Sequence edits in a nanobody against an allophanate hydrolase C-terminal domain

The surface covered by the binder consisted of two helical stretches, a few strand residues and the loops beside them. It was largely nonpolar, with prolines, valines, a phenylalanine and an exposed glycine backbone set among a few polar and charged side chains. It belonged to an allophanate hydrolase C-terminal domain-containing protein from Actinomycetota, and the sequence used may represent only one domain of that protein.

Target sequence: MTRIFFNGQAMVGGPFHASVADALIGPVTTAPGYRFFSIRDVCPGLLPDPSVSTAIEGELYDITLDHLRDVILPGEPAELELGVIKLADGTACLSMLLARGELDRGVHQEITTYGGWRPYLATLGRTA

Starting nanobody (VHH) sequence: EVQLVESGGGLVQAGGSLRLSCVASGIPSLSPLMAWYRQPPGNERDWVATIIRKHAFYADSVKGRFTVSRDNAKNTLYLQMNSLEPEDTATYYCWDNKRFIWGQGTLVTVSS

Co-folded model of the target and the binder:
Amino acid sequence: MTRIFFNGQAMVGGPFHASVADALIGPVTTAPGYRFFSIRDVCPGLLPDPSVSTAIEGELYDITLDHLRDVILPGEPAELELGVIKLADGTACLSMLLARGELDRGVHQEITTYGGWRPYLATLGRTA
Amino acid sequence: EVQLVESGGGLVQAGGSLRLSCVASGIPSLSPLMAWYRQPPGNERDWVATIIRKHAFYADSVKGRFTVSRDNAKNTLYLQMNSLEPEDTATYYCWDNKRFIWGQGTLVTVSS
């Protein structure tokens, strides 16, 4: 079993939650030092940045590496890559991150100030 | 050009069945994550089912009645819809998650 942080479409109420629902631990927040982006308003991308003090809300899950390999990673869009983050309690876990080079493309809207995907979606009149 | 084209929609009486197809062209294979959504008249697009390789997941409202499947040799995604209800009336869309593309949709009307 290993821990992964989800902050977008896989969260409770999201369109891909069913693929991980049995593994839910609960709501968590990242440590300070993360920026957050919207990718075509379909899914978010998390970016470590030690120059900021912002933290991003999400959910923690306890999964197998087989499930990560066979279900989670195959479903992820090309703009995201697997990485390691720090949670507010100081522990490390897996997370999908905005892939290298995507920030430089300048096409993703920064949504850091909303603090999470659900608050951002609410500004669009959406729940998922 | 990459395209998704849905077919198999139509008018059916409550309790009936339909099978939807979504054929992908312009690509060598479907992405690992494919999904079905539906948009009831005058409403938002709702998630119906997702298939990730061979693992299928369903919205609660369709669980036990609908089955998503794929035939990678034909680049085709299917949705088998059984025990149809008037509330299933919608335009059904397929979604390729890696490519972020929608099909044009196929209308399903379920009459009472």
């Amino acid at each position: 079993m290993t821990r992964i942080f989800f902050n977008g479409q896989a969260m409770v109420g999201g369109p891909f939650h069913a693929s991980v629902a049995d593994a839910l631990i609960g709501p968590v927040t990242t440590a300070p030092g993360y920026r957050f982006f919207s990718i075509r308003d379909v899914c978010p991308g998390l970016l470590p940045d030690p120059s900021v003090s912002t933290a991003i809300e999400g959910e923690l899950y306890d999964i197998t590496l087989d499930h990560l390999r066979d279900v989670i990673l195959p479903g992820e869009p090309a703009e995201l890559e697997l990485g390691v983050i720090k949670l507010a309690d100081g522990t490390a876990c897996l997370s999908m991150l905005l892939a290298r080079g995507e920030l430089d493309r300048g096409v993703h809207q920064e949504i850091t100030t909303y603090g999470g995907w659900r608050p951002y979606l609410a500004t669009l009149g959406r729940t998922a | 050009e990459v395209q998704l084209v849905e077919s198999g929609g139509g008018l059916v009486q409550a309790g009936g069945s339909l099978r939807l197809s979504c054929v992908a062209s312009g690509i060598p294979s479907l992405s690992p994550l494919m999904a079905w959504y539906r948009q009831p008249p005058g409403n938002e697009r709702d998630w119906v089912a997702t298939i990730i390789r061979k693992h299928a997941f369903y919205a609660d409202s369709v669980k036990g009645r609908f089955t998503v499947s794929r035939d990678n040799a034909k680049n085709t995604l299917y949705l088998q819809m059984n025990s149809l209800e008037p509330e299933d009336t919608a335009t059904y869309y397929c979604w390729d998650n890696k490519r972020f593309i929608w099909g044009q949709g196929t209308l399903v009307t379920v009459s009472s």

Residues are numbered sequentially along each chain, not by an antibody scheme. All structures were predicted, and every effect reflects a computed assessment of the interface rather than a measurement. Each step edited the parent sequence, meaning the best design up to that point, and was compared with it.

Step 1 made R53A in CDR2, where the arginine lay against target P74. The edit was computed to be unfavorable and was dropped. The nanobody could no longer be placed reliably on the target, possibly because alanine was too short to cover the proline ring as the arginine had.

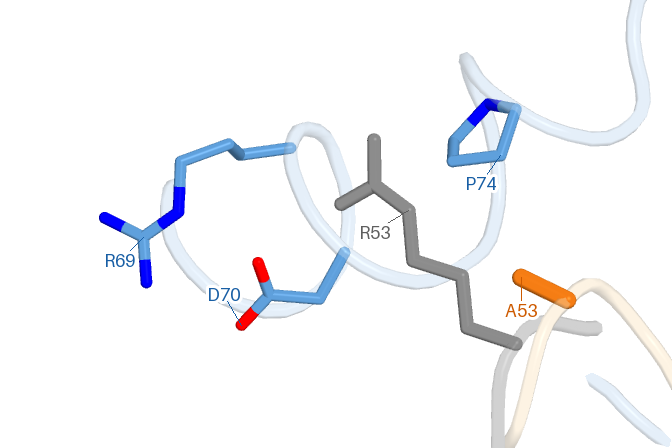
R53A near target R69, D70 and P74, with the old side chain in gray, the new one in orange and target residues in blue. In every panel, a dashed line is a polar contact in that particular model; the text counts only contacts that most of the models share.

Step 2 applied I52V to the neighboring isoleucine, which touched target V71. The result was computed to be neutral, and the parent sequence was retained. Valine kept the contact and also reached target P74, suggesting that either branched nonpolar side chain could fill this spot.

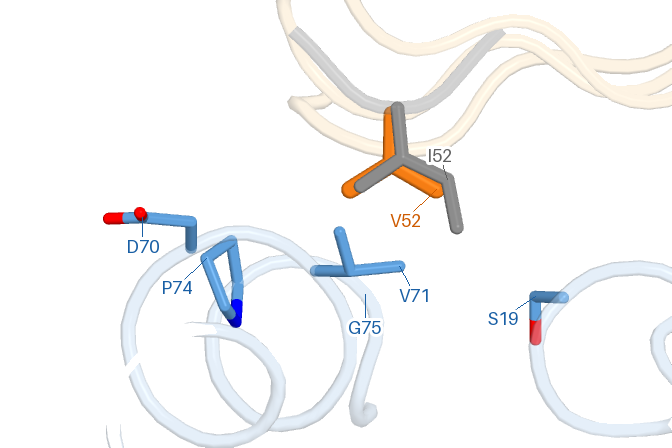
I52V with target S19, D70, V71, P74 and G75.

Step 3 tested F57I+F100S. In CDR2, F57 rested on target A18, S19 and V71, while F100 in CDR3 covered target I39, R40, V42 and P77. The pair was computed to be unfavorable and was discarded. No dependable binding arrangement emerged. Removing both rings probably gave up too much buried surface, although the cost could not be divided between the edits.

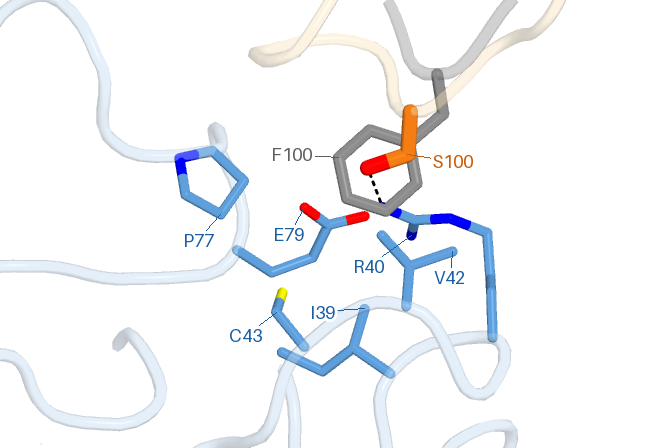
F100S among target I39, R40, V42, C43, P77 and E79.

In step 4, R53P+F57W replaced the arginine beside target P74 and the phenylalanine over target A18, S19 and V71. The computed effect was unfavorable, leaving the parent sequence unchanged. The variant's position on the target was uncertain. Proline may have distorted CDR2, or tryptophan may have been too wide for the space between the target helices.

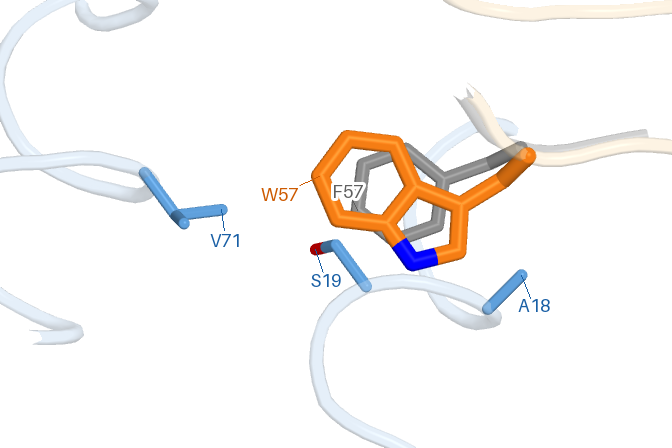
F57W beside target A18, S19 and V71.

Step 5 introduced L33R+F57Y. The CDR1 leucine touched target F16 and G75, and the phenylalanine lay on target A18, S19 and V71. This combination was computed to be favorable and became the parent sequence. Both new residues kept the same partners, so the contacts did not explain the gain or assign it to either edit. Each added a polar tip while retaining nonpolar surface, which may suit a partly exposed site.

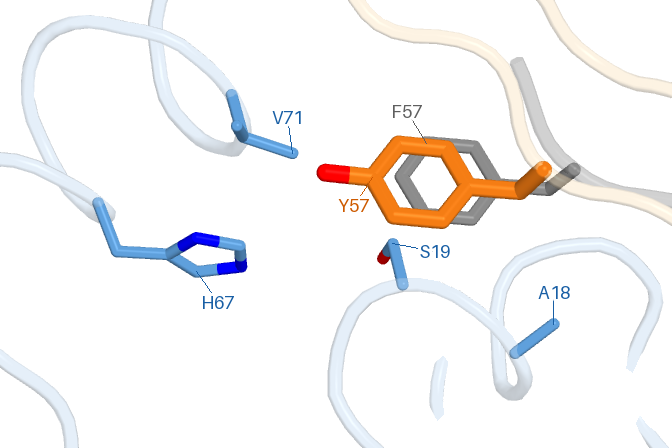
F57Y with target A18, S19, H67 and V71.

Step 6 made N97Y in CDR3, where the asparagine formed hydrogen bonds to target Q9 and the backbone of target G75. Computed to be strongly unfavorable, the edit was rejected. The prediction did not settle on a trustworthy complex. A tyrosine ring probably could not fit where the small amide had approached the target backbone.

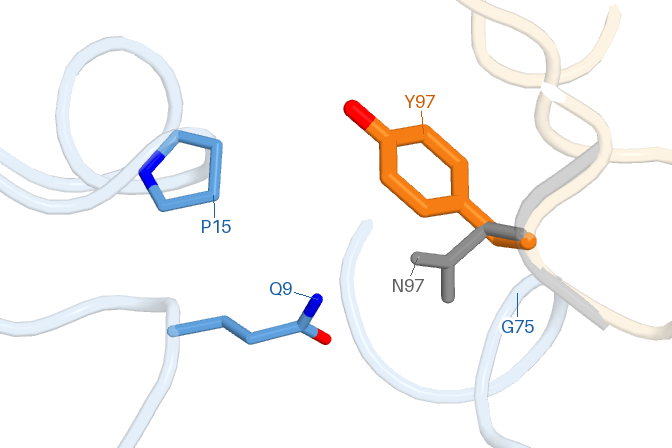
N97Y laid onto the earlier design's pose, with target Q9, P15 and G75.

Step 7, Y57L, changed only the tyrosine spanning target A18, S19 and V71. It was computed to be strongly unfavorable, and the tyrosine stayed. The variant had no reliable placement. Since phenylalanine and tyrosine had both supported a modelled complex, the site appeared to need a broad, flat ring and not merely a hydrophobic side chain.

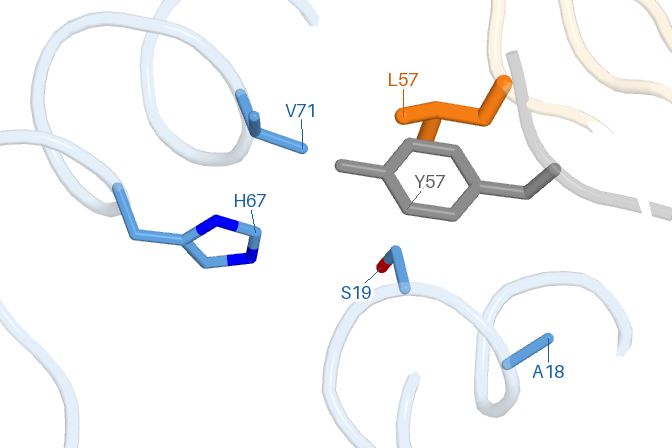
Y57L next to target A18, S19, H67 and V71.

In step 8, N97G removed the side chain that hydrogen-bonded to target Q9 and G75. The edit was computed to be favorable and was carried forward. Glycine only grazed target F16 and G75, but binder W95 gained contact with target F16, and binder K98 with target G75 and E76. Binder W47 lost target P15, and binder F100 lost target I39. The small, flexible residue may have let CDR3 settle differently, offsetting the missing hydrogen bonds.

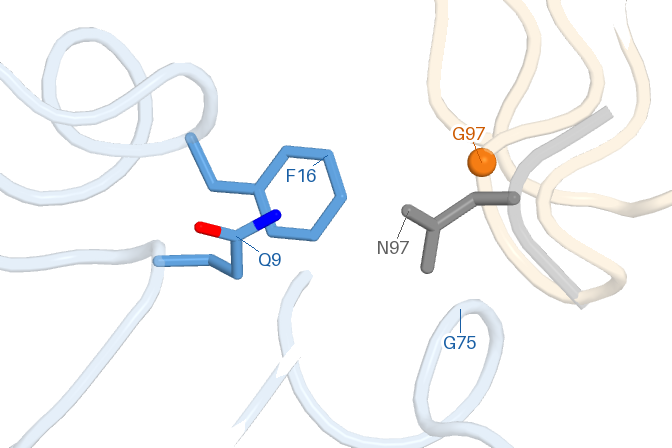
N97G with target Q9, F16 and G75.

Step 9 tested H55Y in CDR2, where the histidine touched target V71. Its computed effect was neutral, so it was not kept. The longer tyrosine reached target D70 as well as V71, but the wider contact brought no clear benefit.

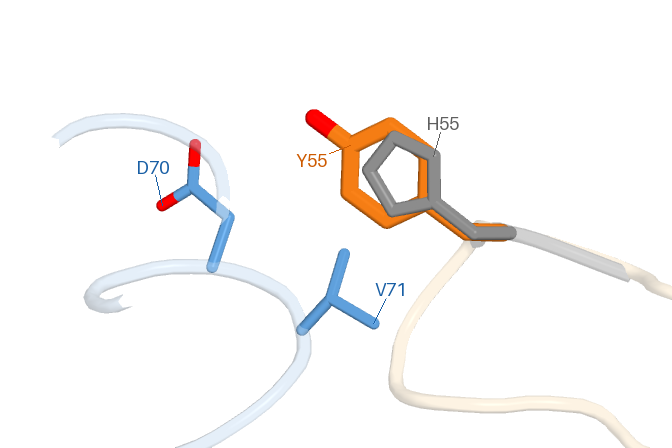
H55Y beside target D70 and V71.

Step 10 repeated I52V, with the isoleucine still against target V71. The edit was computed to be favorable and entered the parent sequence. Valine touched that same residue, so the contacts offered no explanation. Because the edit had been neutral in step 2, the intervening changes at binder positions 33, 57 and 97 may have created a fit that suited the smaller side chain.

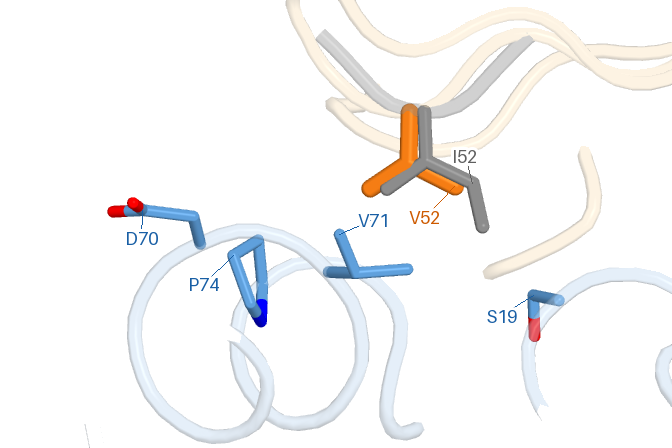
I52V near target S19, D70, V71 and P74.

Step 11 made R33P. The arginine lay along target F16 and G75 and by then donated a hydrogen bond to the backbone of target V71. The change was computed to be strongly unfavorable and was dropped. Proline still touched target F16 and G75, but the hydrogen bond disappeared, and binder K98 lost target G75 and E76. Proline's short reach, lack of a donor and constrained backbone could all have contributed.

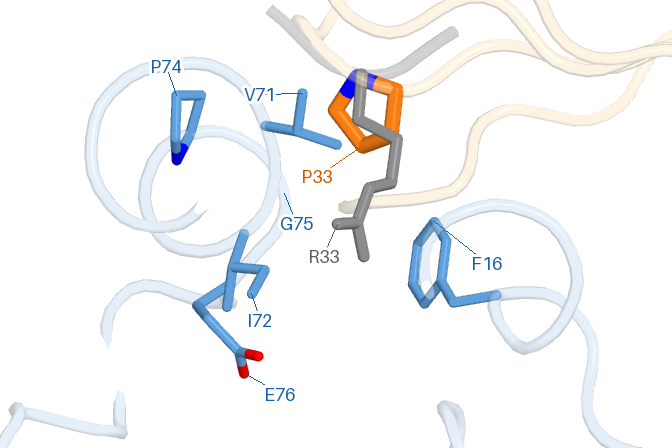
R33P among target F16, V71, I72, P74, G75 and E76.

In step 12, K98L replaced the CDR3 lysine that rested against target G75 and E76. Computed to be favorable, this variant became the parent sequence. Leucine touched target E76 and P77, and its backbone hydrogen-bonded to target R40. Binder R33 gained a hydrogen bond to target Q9, and binder V52 reached target F16 and P74, while binder W95 lost target F16 and binder F100 lost target P77. The benefit may have come from this broader adjustment more than from leucine's hydrophobicity.

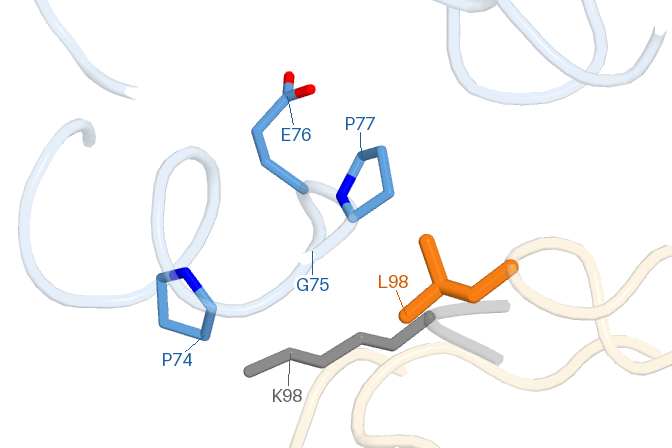
K98L alongside target P74, G75, E76 and P77.

Step 13 applied R53K+Y57H to the arginine on target P74 and the tyrosine on target A18, S19 and V71. The pair was computed to be strongly unfavorable and was rejected. Lysine preserved the proline contact, whereas histidine retained only target S19. Binder R33 gained a salt bridge to target E76, which binder L98 no longer touched, and binder T50 met target F16. The smaller, more polar ring at position 57 was the likelier cause, in keeping with step 7, although neither edit was tested alone.

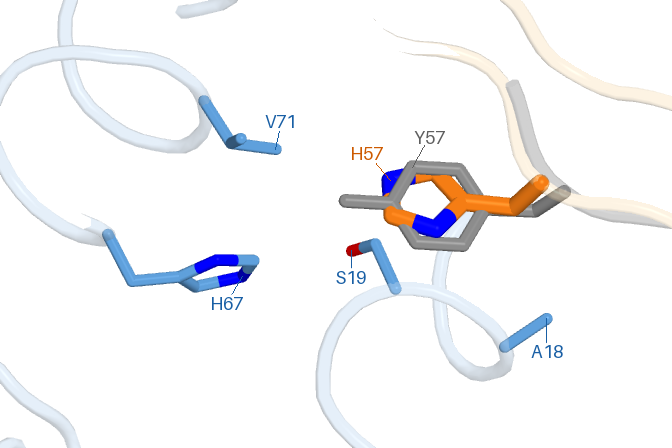
Y57H with target A18, S19, H67 and V71.

Step 14 introduced H55Y+G97N. The histidine touched target V71, and the glycine backbone hydrogen-bonded to target Q9. Together the edits were computed to be favorable, and both were kept. Tyrosine covered target D70 and V71, and asparagine restored the hydrogen bond to the target G75 backbone. Binder framework residues Y37 and W47 came against target P15, with W47 also hydrogen-bonding to its backbone. Binder W95 lost target P15, and binder L98 lost target E76 and P77. Since H55Y had earlier been neutral and glycine had been preferred at position 97, the gain probably depended on the pairing or on the changed surrounding sequence.

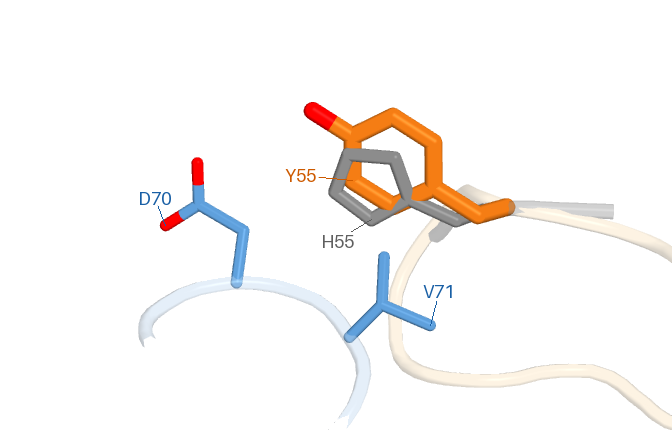
H55Y with target D70 and V71.

Step 15, L98K, returned lysine to a position where leucine now touched only target G75. The reversal was computed to be favorable and was adopted. Lysine kept that contact, binder P32 also reached target G75, and binder R33 formed a salt bridge with target E76. Having lost its earlier partners, leucine may have offered little, while a positive charge could suit the vicinity of the target glutamate. The lysine itself formed no salt bridge.

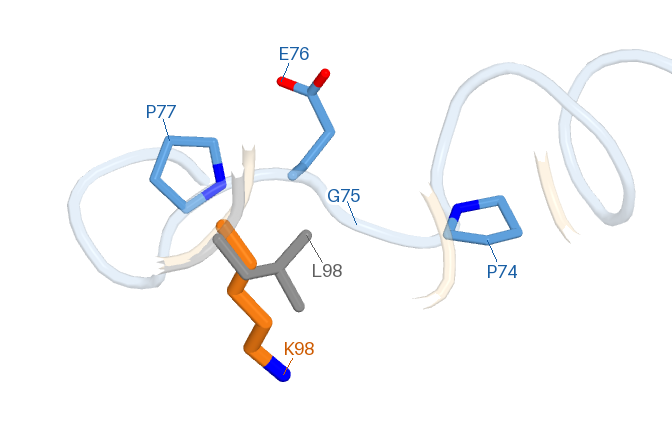
L98K near target P74, G75, E76 and P77.

Step 16 made R33W, replacing an arginine that hydrogen-bonded to target Q9, lay against target F16 and G75, and paired with target E76. The effect was computed to be strongly unfavorable, and the arginine was retained. No reliable complex was predicted. The rigid, uncharged indole could not reproduce the salt bridge and may have been too bulky for a space that had accepted leucine and arginine.

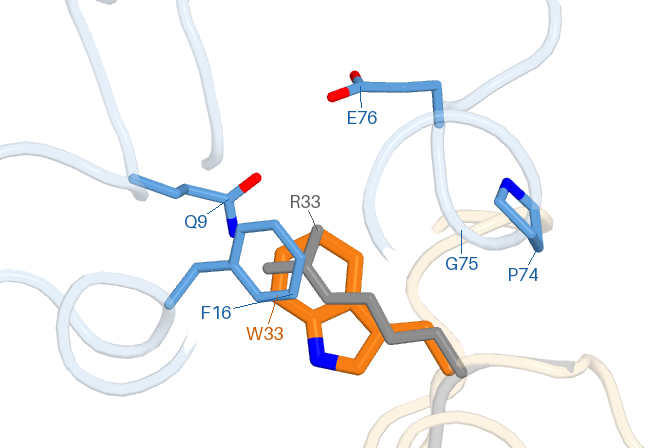
R33W among target Q9, F16, P74, G75 and E76.

The best design overall was the one produced in step 15. It was computed to be far more favorable than the starting nanobody, and its interface was predicted with confidence. Its net change was L33R+I52V+H55Y+F57Y, because binder positions 97 and 98 had returned to their original residues.

Final sequence: EVQLVESGGGLVQAGGSLRLSCVASGIPSLSPRMAWYRQPPGNERDWVATIVRKYAYYADSVKGRFTVSRDNAKNTLYLQMNSLEPEDTATYYCWDNKRFIWGQGTLVTVSS

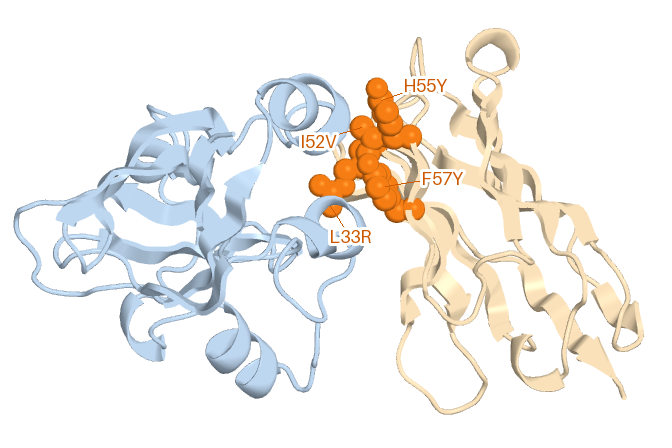
The whole final complex, with the target in pale blue, the binder in pale orange and the side chains that differ from the start as orange spheres.

Taken together, the predictions favored a binder that covered the nonpolar surface around target F16, V71 and P74 while meeting nearby polar groups. The clearest preferences were at binder positions 33 and 57. At 33, they favored a long, flexible arginine that could lie along target F16 and G75 and reach target Q9 and E76. At 57, they favored a six-membered aromatic ring, tyrosine in the best design, across target A18, S19 and V71. The rest of CDR2 supplied a compact valine at 52, a long side chain at 53 against target P74, and tyrosine at 55. Binder F100 covered the patch around target V42, and binder Y37 and W47 met target P15, although none of these three was edited in isolation.

The predictions accepted a small residue at binder position 97, asparagine or glycine, and either lysine or leucine at 98. These choices, like the benefit of the edits at 52 and 55, appeared to depend on the rest of the sequence. The predictions disfavored proline or tryptophan at 33, alanine at 53, leucine at 57 and tyrosine at 97. On the weaker evidence of paired edits, they also argued against isoleucine, histidine or tryptophan at 57, proline or lysine at 53, and serine at 100.